The target is 1,4-dihydroxy-2-naphthoyl-CoA hydrolase from Rhodobacterales.

Target sequence: MYEFHQKVLFKHCDPAGIVFFPRYYEMVNDCVEAFFADVLDWPFEAMHQKGAVPTRAIETEFLAPSRHGDALVLEMRIVALGRTSCAYTLTARCDGAPRFTHRATLVNVTADGRPTAWPTPVAVTLAQWKDLP

Starting minibinder: MREEFDPEAFEITRAGDRRLEARLDGDVRARFEIRDGRLRVTIRFPLATNPFLLDTVERLAPVFERLLRQ

A model of the two together, with the target as the first chain:
Amino acid sequence: MYEFHQKVLFKHCDPAGIVFFPRYYEMVNDCVEAFFADVLDWPFEAMHQKGAVPTRAIETEFLAPSRHGDALVLEMRIVALGRTSCAYTLTARCDGAPRFTHRATLVNVTADGRPTAWPTPVAVTLAQWKDLP
Amino acid sequence: MREEFDPEAFEITRAGDRRLEARLDGDVRARFEIRDGRLRVTIRFPLATNPFLLDTVERLAPVFERLLRQ
Repeated sequence: MYEFHQKVLFKHCDPAGIVFFPRYYEMVNDCVEAFFADVLDWPFEAMHQKGAVPTRAIETEFLAPSRHGDALVLEMRIVALGRTSCAYTLTARCDGAPRFTHRATLVNVTADGRPTAWPTPVAVTLAQWKDLP
Repeated sequence: MREEFDPEAFEITRAGDRRLEARLDGDVRARFEIRDGRLRVTIRFPLATNPFLLDTVERLAPVFERLLRQ
């Protein structure tokens, strides 16, 4: 499981100090980018020179509100690996209590948008992470 | 890749008391639904980069809140 820490900032919140739900997707995107850099050794700025890793699908369920100042932990797991695609789950927690659950499928594409196989080192690492409890 | 998906092109319809659907050329591409008091969001794109996905969610969220908060 990969952990990404995000404090709820003023910019994430509506006037009542509660996270406006699209801001959670900024946090998710930052978590995925950090995972690629830290775990896959394939940061987005290097990868984007030759291609991209767009999202094909998401499903998100919002379970409880978060407030300005909450310390969120985003818990990301690799749950499926294909030749050109990868599915992950992500649960955001505050003090152990879940705030939202999220699932998504990423696709590795060439510069012209065609699905392409993961680089071998990336595929090996993703497979190892898929097997983790 | 940003220019492959225009959020302004969505047709937004209410699909019940607690569900909105956003369609592009007749296909449901996003669904916002309140189920058991919880918001559930499903989005399917023909491959969207993260900034384009975020922009899409941002543009649809106020429509959802306005129409489902009645």

Every structure and effect described here is a computed prediction, not a measurement.

## Trial 1: V57T

Within the binder, the V57T swap leaves predicted affinity about the same. Val57, in the binder's helix, rests against the target's Phe21, Pro22 and Tyr25. Threonine, similar in shape but more polar, keeps only Tyr25, at no evident cost. The starting design remains the running best.

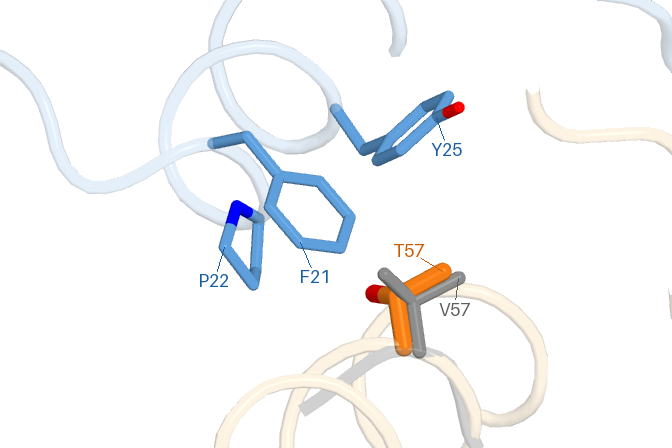
V57T beside Phe21, Pro22 and Tyr25, with the old side chain gray, the new one orange and target residues blue. Throughout, dashed lines are the polar contacts of just the one model drawn; a bond that most other predictions lack is treated as absent in the text.

## Trial 2: A48V

In terms of predicted binding, A48V is neither a gain nor a loss, and is not kept. The binder's loop residue Ala48 makes a backbone hydrogen bond with the target's Thr55. Valine loses that bond and only grazes the target's Pro54 and Thr55.

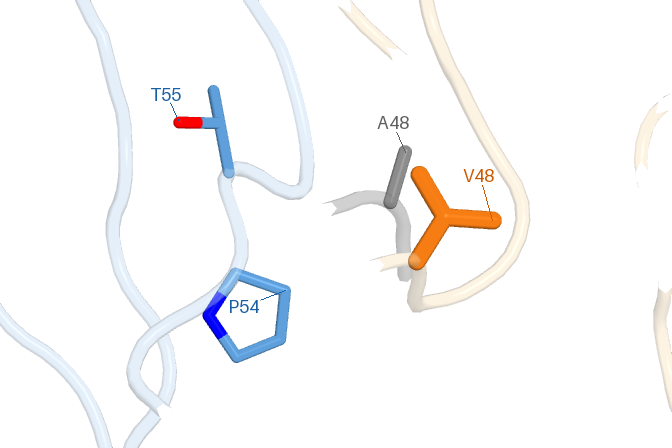
A48V beside the target's Pro54 and Thr55.

## Trial 3: L39F/E58M

Relative to the running best, L39F/E58M makes the modelled interaction neither stronger nor weaker. On the binder's edge strand, Phe39 reproduces leucine's contacts with the target's Phe21 and Phe62. In the helix, Met58 gives up a salt bridge to the target's Arg23, escapes the like charge of Glu26, and settles against Phe20 and Pro22. These effects may cancel, and neither swap is kept.

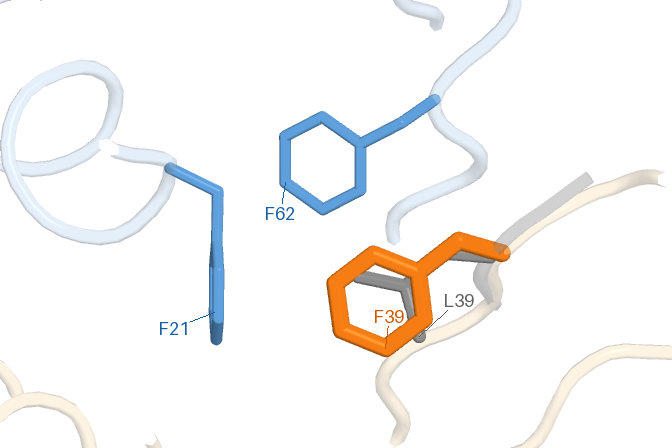
L39F beside the target's Phe21 and Phe62.

## Trial 4: A48L/E58T/E65R

Scoring of A48L/E58T/E65R predicts binding level with the running best, which stands. The binder's Leu48 loses the backbone bond to the target's Thr55, and Thr58 loses the salt bridge to Arg23 along with the repulsion from Glu26. Arg65 gains a firmer contact with the target's Phe20, and other contacts shift without a net benefit.

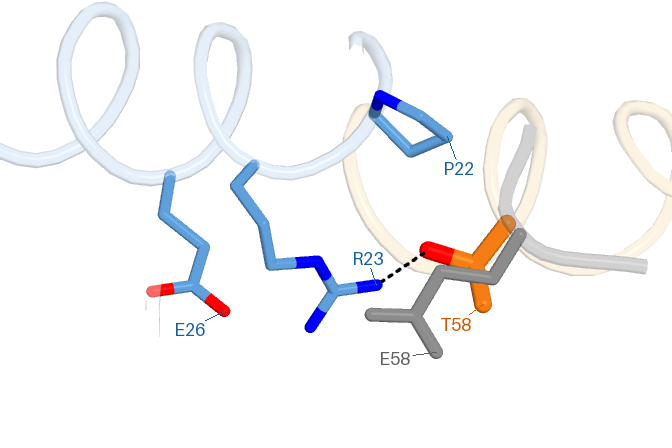
E58T beside the target's Pro22, Arg23 and Glu26.

## Trial 5: I43L

The I43L swap increases the binder's predicted affinity and becomes the running best. Both side chains lie against the target's Ile58, with the backbone hydrogen-bonded to the same residue, so local contacts don't explain the gain. Leucine may let the helix sit differently: the binder's Pro62 and Glu65 now meet the target's Phe20 and Phe21, and its Glu58 is no longer close to Glu26.

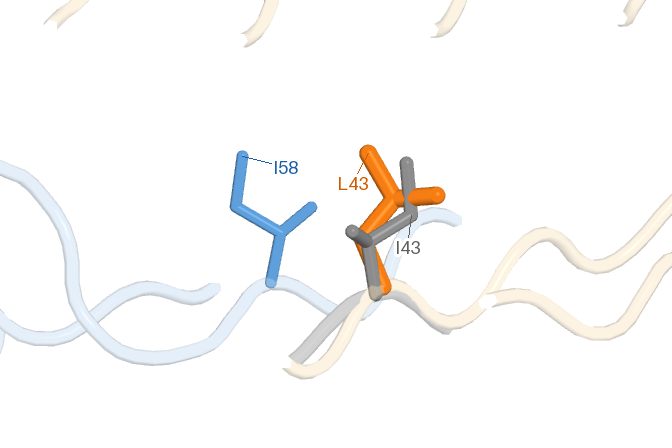
I43L beside the target's Ile58.

## Trial 6: R40E/A61R/P62E

For predicted binding, R40E/A61R/P62E is a large step backward and is discarded. No reliable complex emerges, so only the old contacts offer clues. The binder's Arg40 forms salt bridges with the target's Glu59 and Glu61, which would probably repel a glutamate. Ala61 sits against the target's Phe20, Phe21 and Pro22, and Pro62 against Phe20, a nonpolar patch that seems ill suited to charges. Any of these swaps could be responsible.

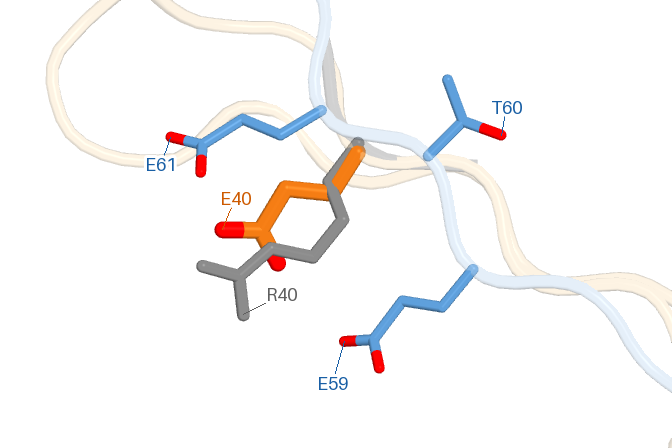
R40E beside the target's Glu59, Thr60 and Glu61.

## Trial 7: L39G

Compared with the running best, L39G makes the predicted interaction much weaker and is dropped. The binder keeps its backbone bond to the target's Phe62 but loses the side chain that nestles against Phe21 and Phe62. Strand pairing alone seems insufficient here, and glycine's flexibility may also loosen the strand.

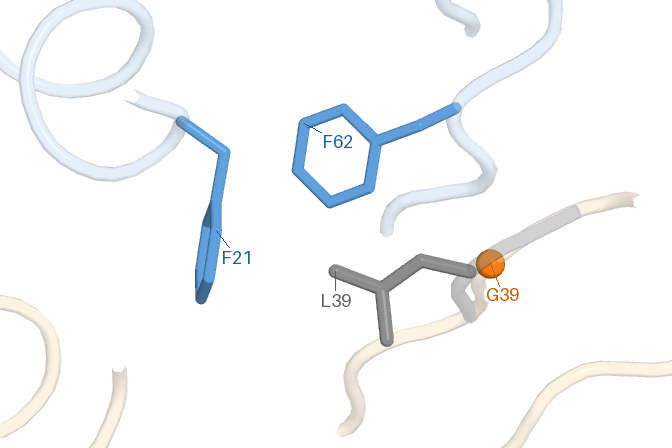
L39G beside the target's Phe21 and Phe62.

## Trial 8: R38G/F45K

Scoring places R38G/F45K below the running best in predicted binding, so it is not kept. The binder's Gly38 loses arginine's contact with the target's Leu63, and Lys45 loses the backbone bond to Arg56. The neighbouring Leu47 also slips off the target's Pro54. Both ends of the paired strand appear to loosen, though the swaps cannot be judged separately.

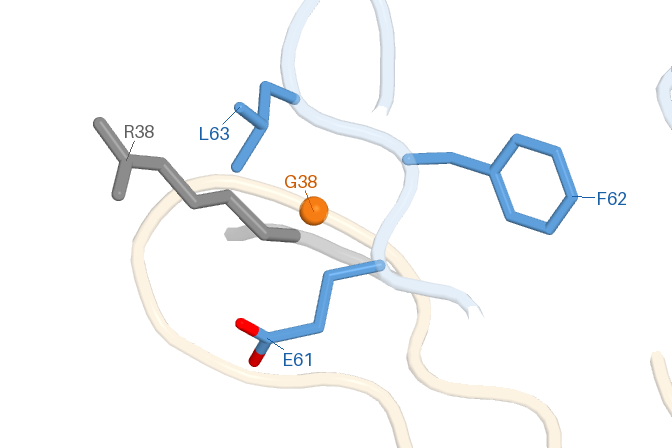
R38G beside the target's Glu61, Phe62 and Leu63.

## Trial 9: L53I/V57L

Within the binder, L53I/V57L raises predicted affinity, and both swaps carry forward. Ile53 keeps the contact with the target's Thr55 and adds Ile58. Leu57 holds Pro22 and Tyr25 but leaves Phe21, while the binder's Pro62 and Glu65 lose their aromatic partners. With contacts lost as well as gained, a better hydrophobic fit of the helix is only a plausible explanation.

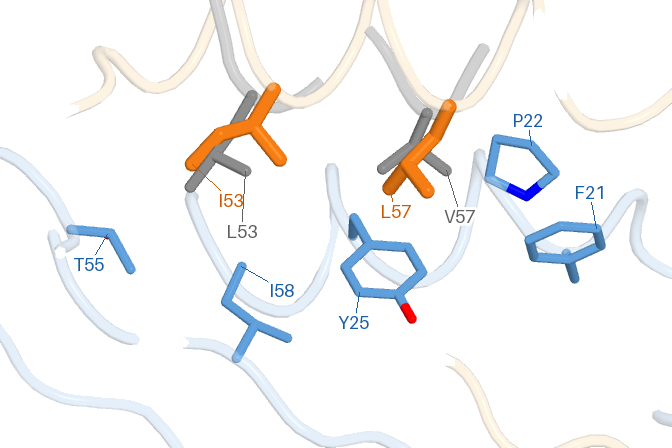
V57L and L53I beside the target's Phe21, Pro22, Tyr25, Thr55 and Ile58.

## Trial 10: L39W/V41K/T49Y

In terms of predicted binding, L39W/V41K/T49Y falls far behind the running best and is dropped. The binder has no dependable placement. Its Leu39 and Val41 both lie against the target's Phe62, where tryptophan may be too bulky and lysine could bury a charge. The binder's Thr49 only brushes Pro54, and the effect of tyrosine there is unknown.

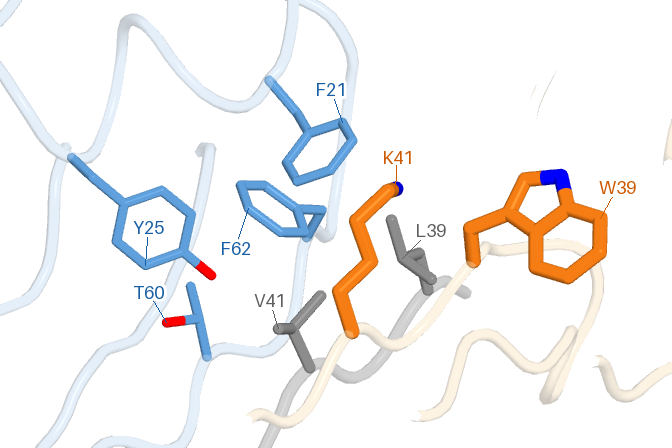
V41K and L39W beside the target's Phe21, Tyr25, Thr60 and Phe62.

## Trial 11: L39N/T42V

Relative to the running best, L39N/T42V greatly weakens the modelled interaction and is discarded. Again the complex is too uncertain to read. The binder's Thr42 has little contact with the target, whereas Leu39 sits against Phe21 and Phe62. Given the glycine result, polar asparagine is the likelier cause, although it is not tested alone.

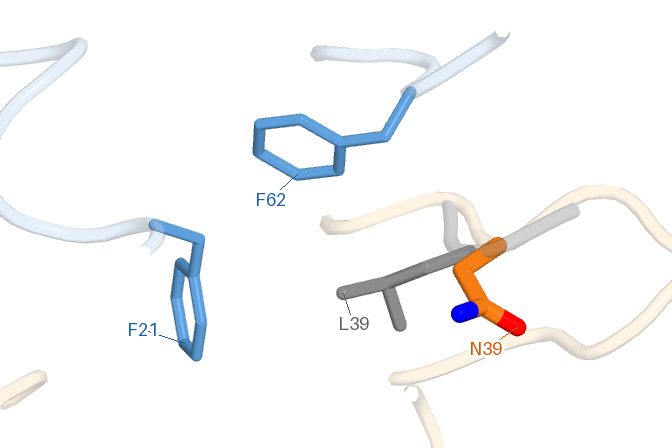
L39N beside the target's Phe21 and Phe62.

## Trial 12: N50V

Scoring of N50V predicts weaker binding than the running best, which stands. Both residues touch the target's Asn29, but the binder's Ile53 now loses Thr55 and its Ala61 loses Pro22. Asparagine often suits the start of a helix, so branched valine may disturb how this helix is seated.

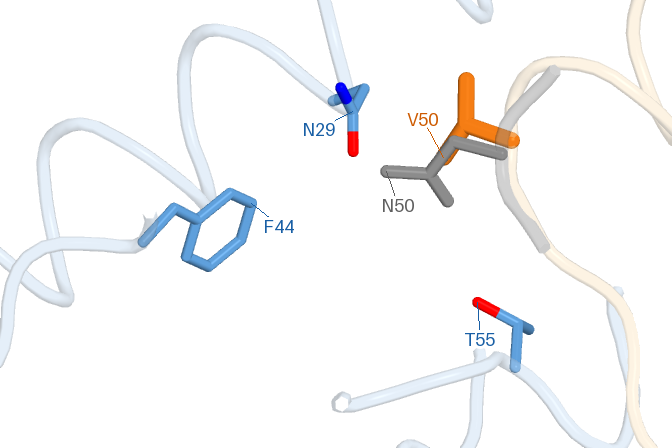
N50V beside the target's Asn29, Phe44 and Thr55.

## Trial 13: L47Q

The L47Q swap increases the binder's expected affinity and joins the running best. Leu47, in the loop after the edge strand, touches the target's Pro54 and Val107. Glutamine keeps Pro54 and trades Val107 for a hydrogen bond to the backbone of Gly113. Its polar tip probably anchors the loop in a way leucine cannot.

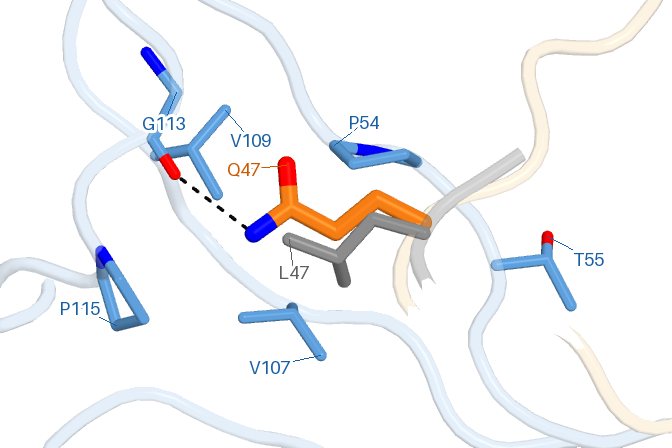
L47Q beside the target's Pro54, Val107 and Gly113.

## Trial 14: Q47V

For predicted binding, Q47V is a large step backward, so glutamine stays. Valine still touches the target's Pro54 but cannot bond to Gly113. Leucine also lacks that bond, so the size of the drop may partly reflect valine's short, branched shape, which reaches neither Gly113 nor Val107.

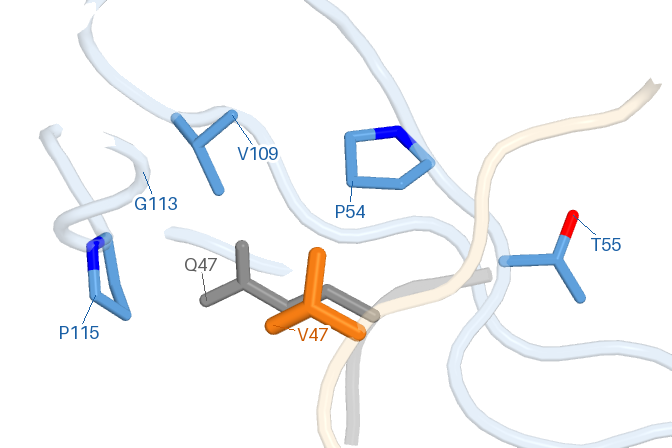
Q47V beside the target's Pro54 and Gly113.

## Trial 15: F32L/R38H/L54V

Compared with the running best, F32L/R38H/L54V strengthens the predicted interaction and is carried forward. The binder's His38 keeps the target's Leu63, adds Phe62 and hydrogen-bonds to Glu61. The smaller Leu32 and Val54 ease away from Phe21 and from Tyr25 and Glu26, respectively.

Elsewhere, the binder's Arg44 and Asn50 gain hydrogen bonds to the backbones of the target's Ile58 and Tyr25, and its Ile53 reaches Tyr25. The trimming may allow a closer fit, but no single swap can take the credit.

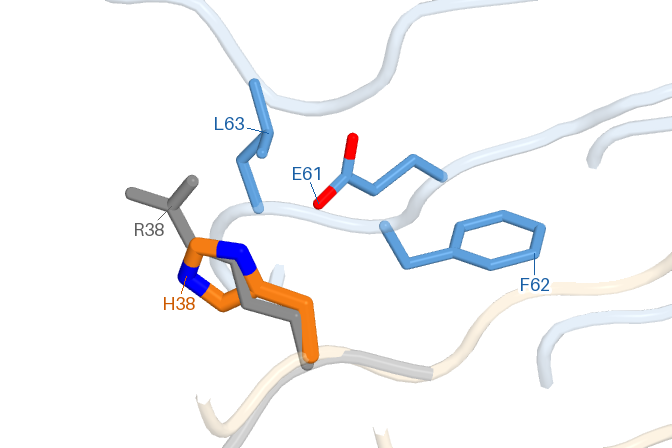
R38H beside the target's Glu61, Phe62 and Leu63.

## Trial 16: P46H/A48H/N50H

Scoring puts P46H/A48H/N50H below the running best in predicted binding, and it is not kept. The binder's His46 makes no consistent contact, His48 loses the backbone bond to the target's Thr55, and His50 loses the bond to Tyr25. The salt bridge from the binder's Arg40 to Glu59 also goes. Earlier variants lose the Thr55 bond without evident cost, so position 50 is a likelier suspect than 48, though unproven.

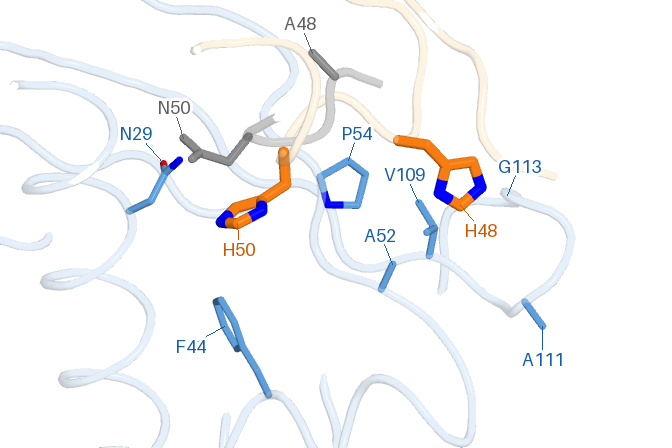
N50H and A48H beside the target's Asn29, Pro54 and Gly113.

## What the target wants

The best design overall comes from trial 15 and carries F32L/R38H/I43L/L47Q/L53I/L54V/V57L. It is predicted to bind far better than the start, with a confidently modelled interface.

Final sequence: MREEFDPEAFEITRAGDRRLEARLDGDVRARLEIRDGHLRVTLRFPQATNPFIVDTLERLAPVFERLLRQ

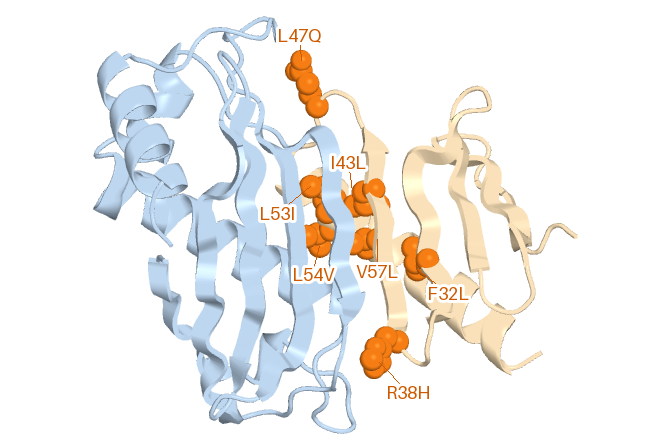
The final complex, with the target pale blue, the binder pale orange and side chains that differ from the start as orange spheres.

The predictions favor a binder strand paired along the target's Arg56 to Phe62. Binder position 39 needs a sizeable hydrophobe against Phe21 and Phe62: leucine works and phenylalanine appears tolerated. Val41 shares that patch, and leucine beats isoleucine at 43. On the polar side, the binder's Arg40 complements the target's Glu59, and His38, part of a favorable group of swaps, bonds to Glu61.

In the loop, the predictions favor glutamine at binder position 47, reaching the target's Gly113, followed by asparagine at 50 to start the helix. That helix presents Ile53, Leu57 and a small Ala61 to the nonpolar surface around the target's Phe20, Phe21, Pro22, Tyr25 and Ile58. Binder positions 48 and 58 look more forgiving.

The clearest things to avoid are glycine at binder position 39 and valine at 47 or 50. Combined swaps also argue, less directly, against asparagine or tryptophan at 39, an acid at 40, and charges at 41, 45, 61 or 62.